Changing an antibody Fv against a bacterial DPH-type MB domain-containing protein

Target sequence: MNIVYDSDLSDELKPSVEEVIKESITEPCSCGCDEIYVSIQDGNKIDVKCYDCGTSYFELEVEIEEEEIAT

Starting design: VH: EVQLVESGGGLVQPGGSLRLSCAASGFTLSDYSIHWVRQAPGKGLEWVASIVPRYRFRYYADSVKGRFTISADTSKNTAYLQMNSLRAEDTAVYYCARVQEDGDRYYLLYWGQGTLVTVSS VL: DIQMTQSPSSLSASVGDRVTITCRASQSFSNYVAWYQQKPGKAPKLLIYSNTNLQSGVPSRFSGSRSGTDFTLTISSLQPEDFATYYCQQGGGSAWYTFGQGTKVEIK

This is the structural model for those sequences.
Amino acid sequence: MNIVYDSDLSDELKPSVEEVIKESITEPCSCGCDEIYVSIQDGNKIDVKCYDCGTSYFELEVEIEEEEIAT
Amino acid sequence: EVQLVESGGGLVQPGGSLRLSCAASGFTLSDYSIHWVRQAPGKGLEWVASIVPRYRFRYYADSVKGRFTISADTSKNTAYLQMNSLRAEDTAVYYCARVQEDGDRYYLLYWGQGTLVTVSS
Amino acid sequence: DIQMTQSPSSLSASVGDRVTITCRASQSFSNYVAWYQQKPGKAPKLLIYSNTNLQSGVPSRFSGSRSGTDFTLTISSLQPEDFATYYCQQGGGSAWYTFGQGTKVEIK
Repeated sequence: MNIVYDSDLSDELKPSVEEVIKESITEPCSCGCDEIYVSIQDGNKIDVKCYDCGTSYFELEVEIEEEEIAT
Repeated sequence: EVQLVESGGGLVQPGGSLRLSCAASGFTLSDYSIHWVRQAPGKGLEWVASIVPRYRFRYYADSVKGRFTISADTSKNTAYLQMNSLRAEDTAVYYCARVQEDGDRYYLLYWGQGTLVTVSS
Repeated sequence: DIQMTQSPSSLSASVGDRVTITCRASQSFSNYVAWYQQKPGKAPKLLIYSNTNLQSGVPSRFSGSRSGTDFTLTISSLQPEDFATYYCQQGGGSAWYTFGQGTKVEIK
């Protein structure tokens, strides 16, 4: 299974995203494609989808650590 | 011993907000994924949200995206579910749960007692 | 999203009966299922993980199996404490979770 990353996704996140994909997606898409596209929106919203048909497997948000502290 | 205790449930009007807490003991919260699962009265289980503090990832069911926010405060060993724009269909007992182990298949071994959220005019 | 269709929605059985509950996944890109038991007023209890593995402390009369997108929980000889509601759950590790709608096992 090949993973294609959006150019905006930082290299720091790739290992963690790859581990989650390996846990979560164990068979090819129902369309027959085994390539996965990983995109990022708004700097922290990651979508994992089939490269060919665009069916989303799942979405995740990267936690913004500094925003956990109450003001 | 591993324990999870939910709190913060109550009666709220549609459009309102509540914050649920999940106080963890017997383990370090940041070492494990934490999940919120709800159960409407007389209905089945529905996954709501997950936080993976190790990877700093958060996941949401489609039914709550944009309205609910899962978070954690490691200094208090507590996870939270901030619920905004509440609807009648959000009425449920809310459980927090911890996975069996940090591995490639996450199954919910430890559960709290649940806290009831009632959304009603 | 994967849908988990659980059958039957309820059943009546006697102590000593063999009980079979089935879940079917709408898609097959994750092939691992857990089974939970829930009694009224209690949180769910994990019985089976990764299709076939018994959780510690779960009696050996419980077993799980898989055939394609069909997942089965079997109770080989039903006991009085087994009258409960059972849920299957499919998930891709930490990323997503889907529960079946539940199967209520009642005394005949």

Residues are numbered sequentially along each chain. The heavy-chain CDR-H2 loop pairs its backbone with a target strand at Glu61 and Glu63, while heavy-chain Phe57 lies between that strand and a helix. Light-chain CDR-L1 meets the target loop around Thr26 and Glu27, and CDR-L3 rests on target Phe58. Salt bridges to target glutamates flank these contacts.

All structures and binding effects here are computed, not measured, and may be mistaken. Each step is compared with the working design, the best so far.

Step 1. Problem: Is the heavy-chain Tyr59Glu variant worse at binding than the working design? Solution: Yes, it is predicted to be far worse. The CDR-H2 tyrosine lies against target Phe58 and Leu60, whereas glutamate keeps only Leu60. Putting a negative charge on a greasy patch of an acidic target probably costs more than a new salt bridge from heavy-chain Arg58 to target Glu61 repays. The swap is dropped.

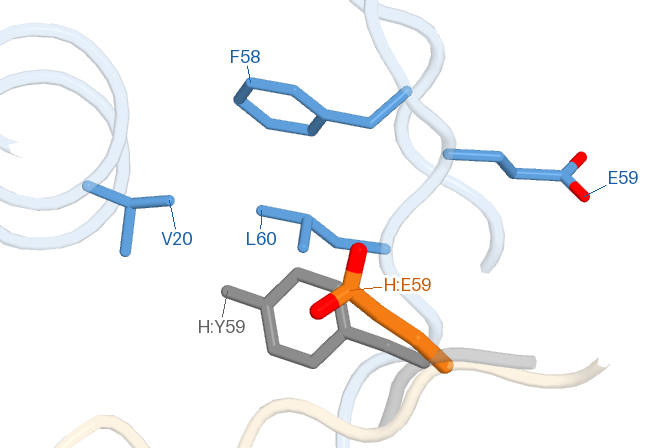
Heavy-chain Tyr59Glu, with the old side chain gray, the new one orange, and target Val20, Phe58, Glu59 and Leu60 blue. Here and below, any dashes link polar atoms that lie close in one sampled model; the text follows the consensus of the predictions, so the two can differ.

Step 2. Problem: Does light-chain Ser30Phe + Gly92Tyr make the binder bind better? Solution: No, it is expected to bind worse. The new phenylalanine finds no lasting contact, and the tyrosine leans on target Ser24 in place of glycine's backbone hydrogen bond. Light-chain Phe29 also loses its backbone bonds to target Thr26. The added bulk may dislodge CDR-L1, though either swap could be responsible. Neither stays.

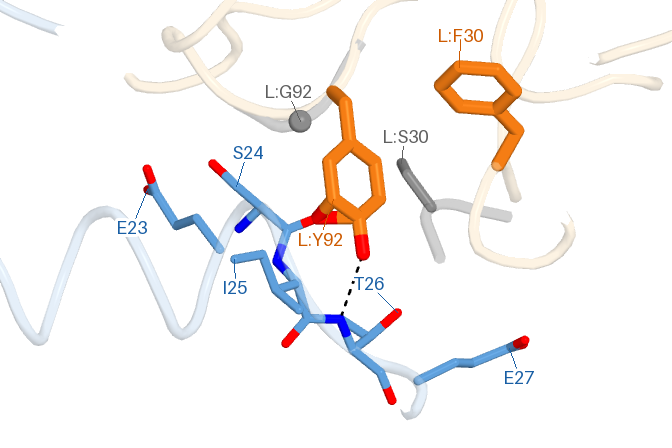
Light-chain Ser30Phe + Gly92Tyr beside target Glu23 through Glu27.

Step 3. Problem: Does heavy-chain Asp104His make this a better binder? Solution: No, a far worse one by prediction. The CDR-H3 aspartate only grazes target Glu23, and the variant cannot be placed reliably on the target. Removing an acid near a glutamate might seem helpful, so the contacts do not explain this result. Asp104 remains.

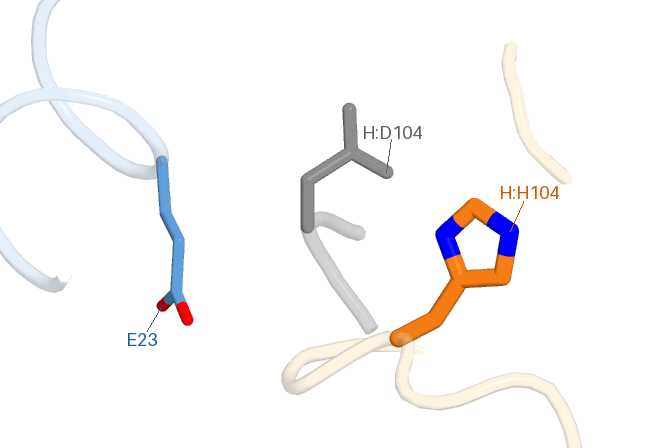
Heavy-chain Asp104His near target Glu23, with the variant laid onto the earlier pose.

Step 4. Problem: How does heavy-chain Tyr106Phe + light-chain Ser94Ile affect recognition of the target? Solution: Predicted recognition suffers. The tyrosine rests on target Glu23 and the serine brushes Val20 and Glu23, but neither replacement holds a contact. Both swaps remove a hydroxyl near an acid, which may matter. Heavy-chain Arg54 and Arg105 gain salt bridges to target Glu19 and Glu23, yet the pair is set aside.

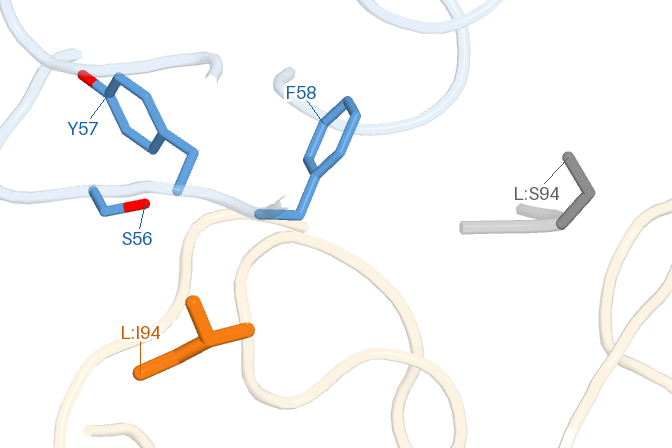
Light-chain Ser94Ile near target Ser56, Tyr57 and Phe58, with the old binder laid onto the new pose.

Step 5. Problem: Is binding impaired by heavy-chain Phe57Ile + Asp104Gly? Solution: Yes, severely in the model. Phe57 spans target Ser16, Val17, Val20, Leu60 and Val62, and the variant has no dependable pose. A smaller, branched isoleucine may underfill this hydrophobic groove, but the loss of Asp104 could also be to blame. Both are discarded.

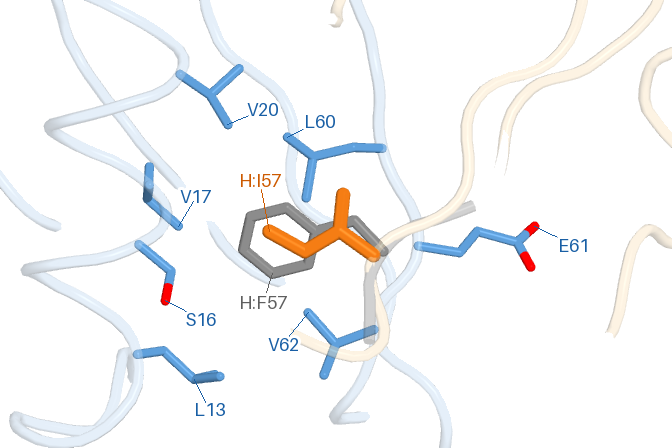
Heavy-chain Phe57Ile among target Leu13, Ser16, Val17, Val20, Leu60 and Val62.

Step 6. Problem: After heavy-chain Arg56Ile + light-chain Asn31His, how well does this binder bind? Solution: Probably far less well than before. The arginine pairs backbones with target Glu63 and forms a salt bridge with Glu65, while the asparagine hydrogen-bonds to target Glu27. No trustworthy pose emerges for the variant. Disturbing polar contacts at both ends of the site is a plausible cause, and neither swap is kept.

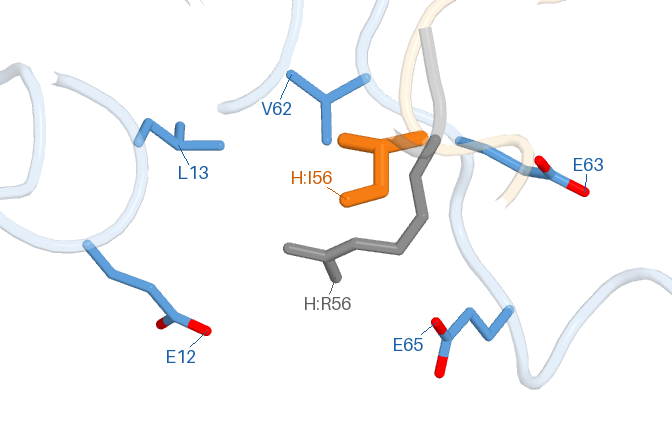
Heavy-chain Arg56Ile near target Val62, Glu63 and Glu65, with the variant laid onto the earlier pose.

Step 7. Problem: Is the heavy-chain Tyr59Phe + light-chain Phe29Ile variant worse at binding than the working design? Solution: No, it is predicted to be better. Phe59 retains target Phe58 and Leu60 and adds Val20, suggesting that a plain ring suits this patch. Ile29 keeps target Tyr57 and Thr26, adds packing against Ile25 and forms a backbone bond with Glu27. Heavy-chain Arg56 loses its bridge to target Glu65. The swaps share the credit and enter the working design.

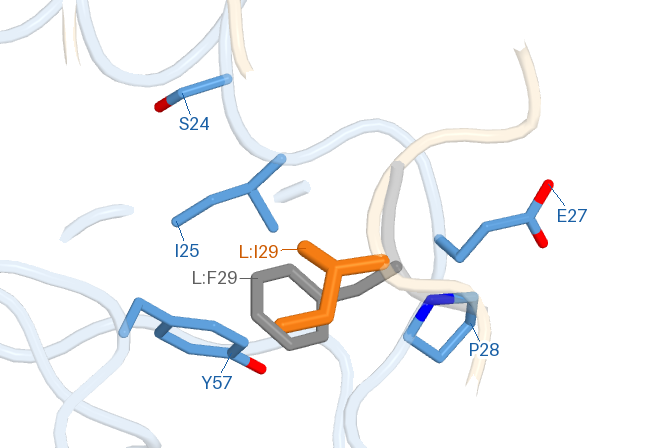
Light-chain Phe29Ile beside target Ser24, Ile25, Glu27, Pro28 and Tyr57.

Step 8. Problem: Does heavy-chain Tyr55Gly + light-chain Gly92Ser make the binder bind better? Solution: No, computed binding is much worse. Tyr55 now covers target Ser16 and Glu19 and hydrogen-bonds to the latter, while Gly92 skims target Glu23 and Ser24. The variant's placement is uncertain. Glycine at 55 removes the cover and may loosen CDR-H2, though the swaps are not separated here. Both are dropped.

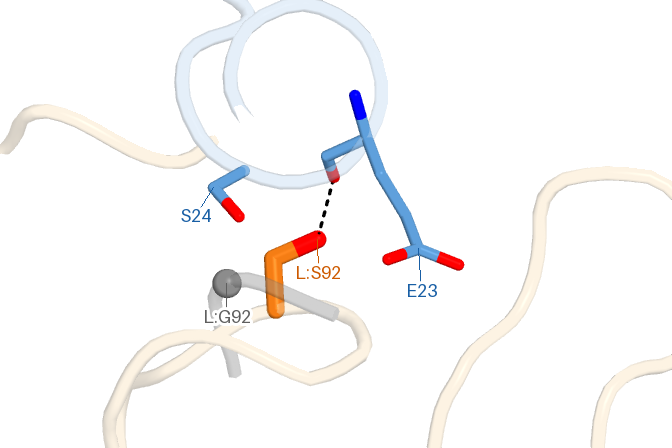
Light-chain Gly92Ser beside target Glu23 and Ser24.

Step 9. Problem: Does light-chain Ser28Thr + Tyr32Arg make this a better binder? Solution: No, the prediction is a worse one. Position 28 stays in faint contact with target Glu27. Arginine, like the tyrosine, grazes target Thr26, and it nears Glu23 without a salt bridge. Light-chain Gln27 loses its bond to target Ser30, and light-chain Ala95 leaves target Phe58. Extra positive charge is apparently not enough, and the working design stands.

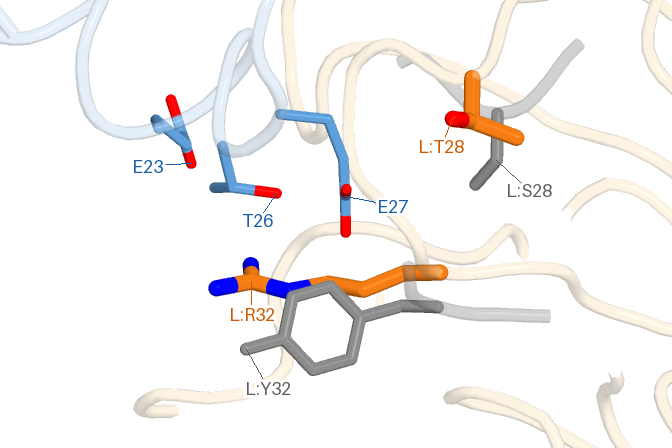
Light-chain Ser28Thr + Tyr32Arg near target Glu23, Thr26 and Glu27.

Step 10. Problem: How does heavy-chain Val52Ile + Tyr55Leu affect recognition of the target? Solution: Recognition is predicted to improve. Ile52 just reaches target Val20, where valine has no stable contact. Leu55 gives up the hydrogen bond to target Glu19 and lightly touches Ser16, Glu19 and Val20. A more hydrophobic rim around Val20 may help, but several CDR-L1 contacts fade, so the explanation is incomplete. Both swaps are carried forward.

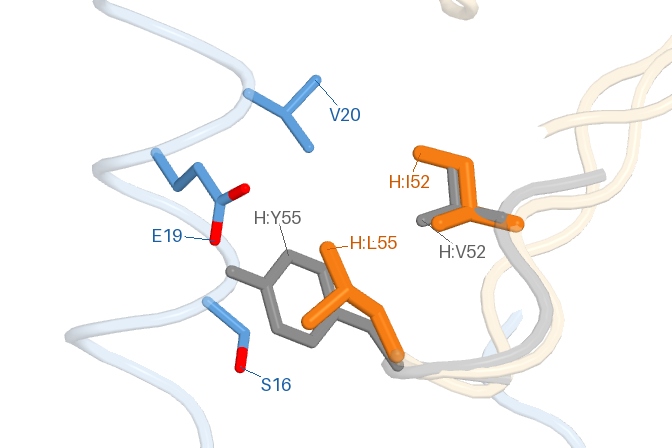
Heavy-chain Val52Ile + Tyr55Leu facing target Ser16, Glu19 and Val20.

Step 11. Problem: Is binding impaired by heavy-chain Tyr106Gln + light-chain Gly92Ser? Solution: No, modelled binding is preserved. Glutamine gives up the tyrosine's packing and hydrogen bond at target Glu23, while serine gains packing and a backbone bond at target Ser24. These changes may cancel. Serine's acceptability here also points to Tyr55Gly as the likelier problem in step 8. With no gain, the pair is left out.

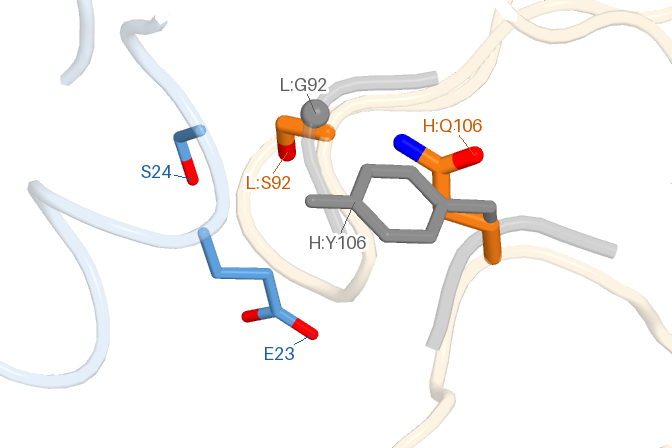
Heavy-chain Tyr106Gln + light-chain Gly92Ser beside target Glu23 and Ser24.

Step 12. Problem: After heavy-chain Gly103Asp, how well does this binder bind? Solution: It is expected to bind about as well as before. The CDR-H3 glycine has only a glancing contact with target Glu23, and aspartate has none that persists. The new charge probably sits too far away to matter. Gly103 stays.

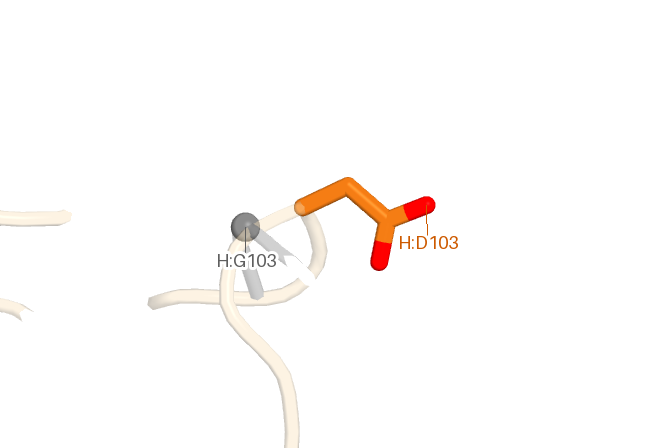
Heavy-chain Gly103Asp, with no target residue close enough to be drawn.

Step 13. Problem: Is the heavy-chain Phe57Leu variant worse at binding than the working design? Solution: Yes, worse in the prediction. Leucine retains target Ser16 and Val62 but loses Val17, Val20 and Leu60. This lone swap suggests that being hydrophobic is insufficient, and that the groove needs the breadth of the ring. Phe57 is retained.

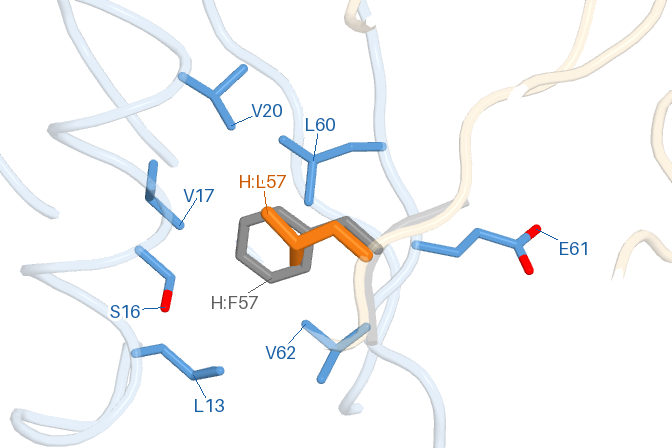
Heavy-chain Phe57Leu among target Ser16, Val17, Val20, Leu60 and Val62.

Step 14. Problem: Does heavy-chain Phe57Val + light-chain Ala95Glu make the binder bind better? Solution: No, predicted binding falls. Valine keeps only target Leu60, glutamate loses alanine's contact with target Phe58, and the binder shifts position. An underfilled groove fits step 13, although an acid beside an aromatic patch may add to the cost. Neither swap is adopted.

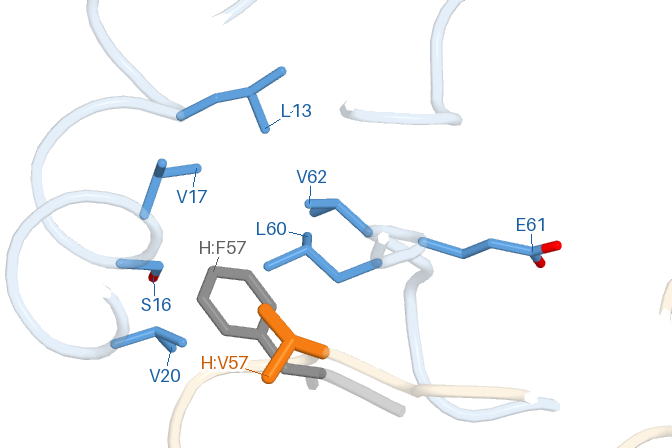
Heavy-chain Phe57Val among target Ser16, Val17, Val20, Leu60 and Val62.

Step 15. Problem: Does light-chain Ser28Thr make this a better binder? Solution: No, it is computed to be much the same. Threonine keeps a hydroxyl and hydrogen-bonds to target Glu27, which serine merely brushes, but without clear benefit. This makes Tyr32Arg the likelier liability in step 9, although the working design has since changed. Ser28 remains.

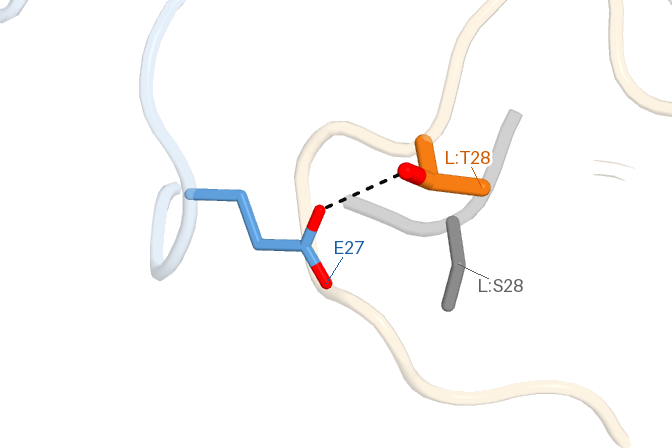
Light-chain Ser28Thr beside target Glu27.

Step 16. Problem: How does heavy-chain Leu108Ile affect recognition of the target? Solution: Modelled recognition improves. Neither side chain holds a target contact, so the effect is presumably indirect, perhaps through the shape of CDR-H3. Heavy-chain Tyr106 moves its hydrogen bond from the backbone of target Glu23 to the side chain. Light-chain Ile29 regains target Tyr57 and its backbone bond with Glu27, while light-chain Ala95 leaves target Phe58. The swap joins the working design.

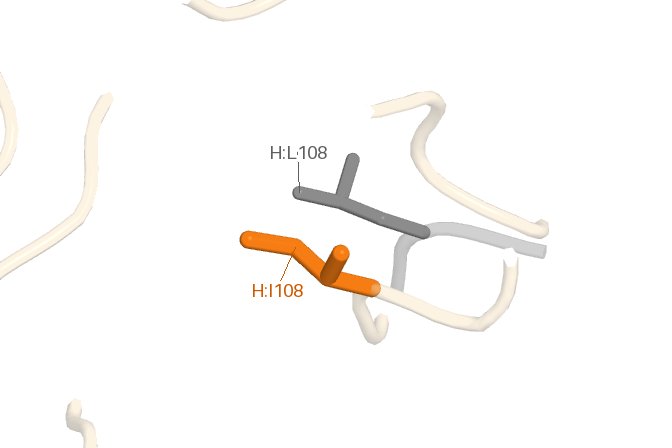
Heavy-chain Leu108Ile, with no target residue near enough to appear.

Step 17. Problem: Is binding impaired by light-chain Gln27Leu + Trp96Val? Solution: No, it is predicted to hold about level. Leucine trades glutamine's hydrogen bond to target Ser30 for light contact with Ser30, Thr55, Ser56 and Tyr57. Valine still rests on target Phe58, so a large ring seems optional there. The working design is unchanged.

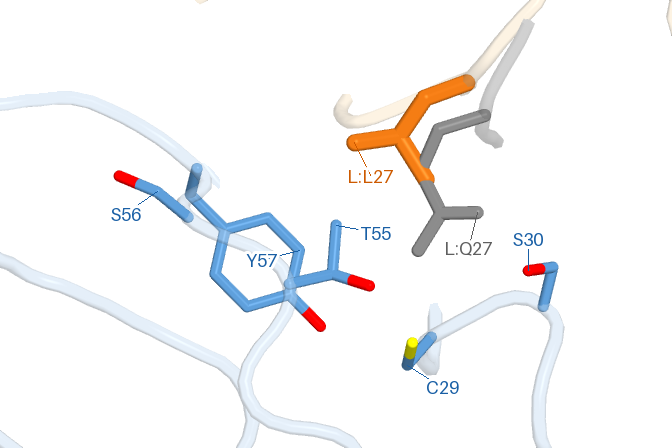
Light-chain Gln27Leu near target Cys29, Ser30, Thr55, Ser56 and Tyr57.

The best design is the one from step 16, carrying heavy-chain Val52Ile + Tyr55Leu + Tyr59Phe + Leu108Ile and light-chain Phe29Ile. It is predicted to bind far better than the start, with a confidently modelled interface.

Final design: VH: EVQLVESGGGLVQPGGSLRLSCAASGFTLSDYSIHWVRQAPGKGLEWVASIIPRLRFRFYADSVKGRFTISADTSKNTAYLQMNSLRAEDTAVYYCARVQEDGDRYYILYWGQGTLVTVSS VL: DIQMTQSPSSLSASVGDRVTITCRASQSISNYVAWYQQKPGKAPKLLIYSNTNLQSGVPSRFSGSRSGTDFTLTISSLQPEDFATYYCQQGGGSAWYTFGQGTKVEIK

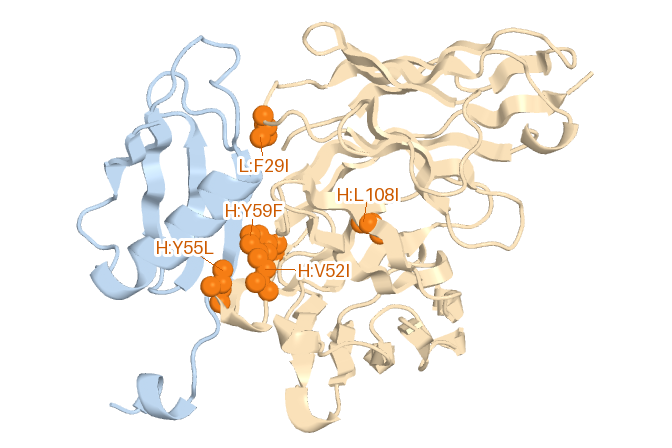
The final complex, with the target pale blue, the binder pale orange and side chains that differ from the start as orange spheres.

What does this target want? The predictions favor a hydrophobic center supplied by CDR-H2: phenylalanine at heavy-chain 57 in the groove lined by target Val17, Val20, Leu60 and Val62, and another at heavy-chain 59 against target Val20, Phe58 and Leu60. Aliphatic side chains at heavy-chain 52 and 55 are favored as a pair, and isoleucine at heavy-chain 108 appears to help indirectly.

Around that center, the favored design pairs backbones through heavy-chain Arg56 and Arg58 with target Glu63 and Glu61, and through light-chain Ile29 with target Thr26 and Glu27. Heavy-chain Arg54, Arg56 and Lys65 and light-chain Arg66 supply positive charge for target Glu19, Glu63, Glu59 and Glu27, respectively. Hydroxyls on heavy-chain Tyr106 and light-chain Ser94 meet target Glu23.

The predictions argue against shrinking heavy-chain Phe57, placing an acid at heavy-chain 59 or histidine at heavy-chain 104. Less certainly, because these were paired swaps, they disfavor glycine at heavy-chain 55, arginine at light-chain 32 and bulky rings at light-chain 30 and 92.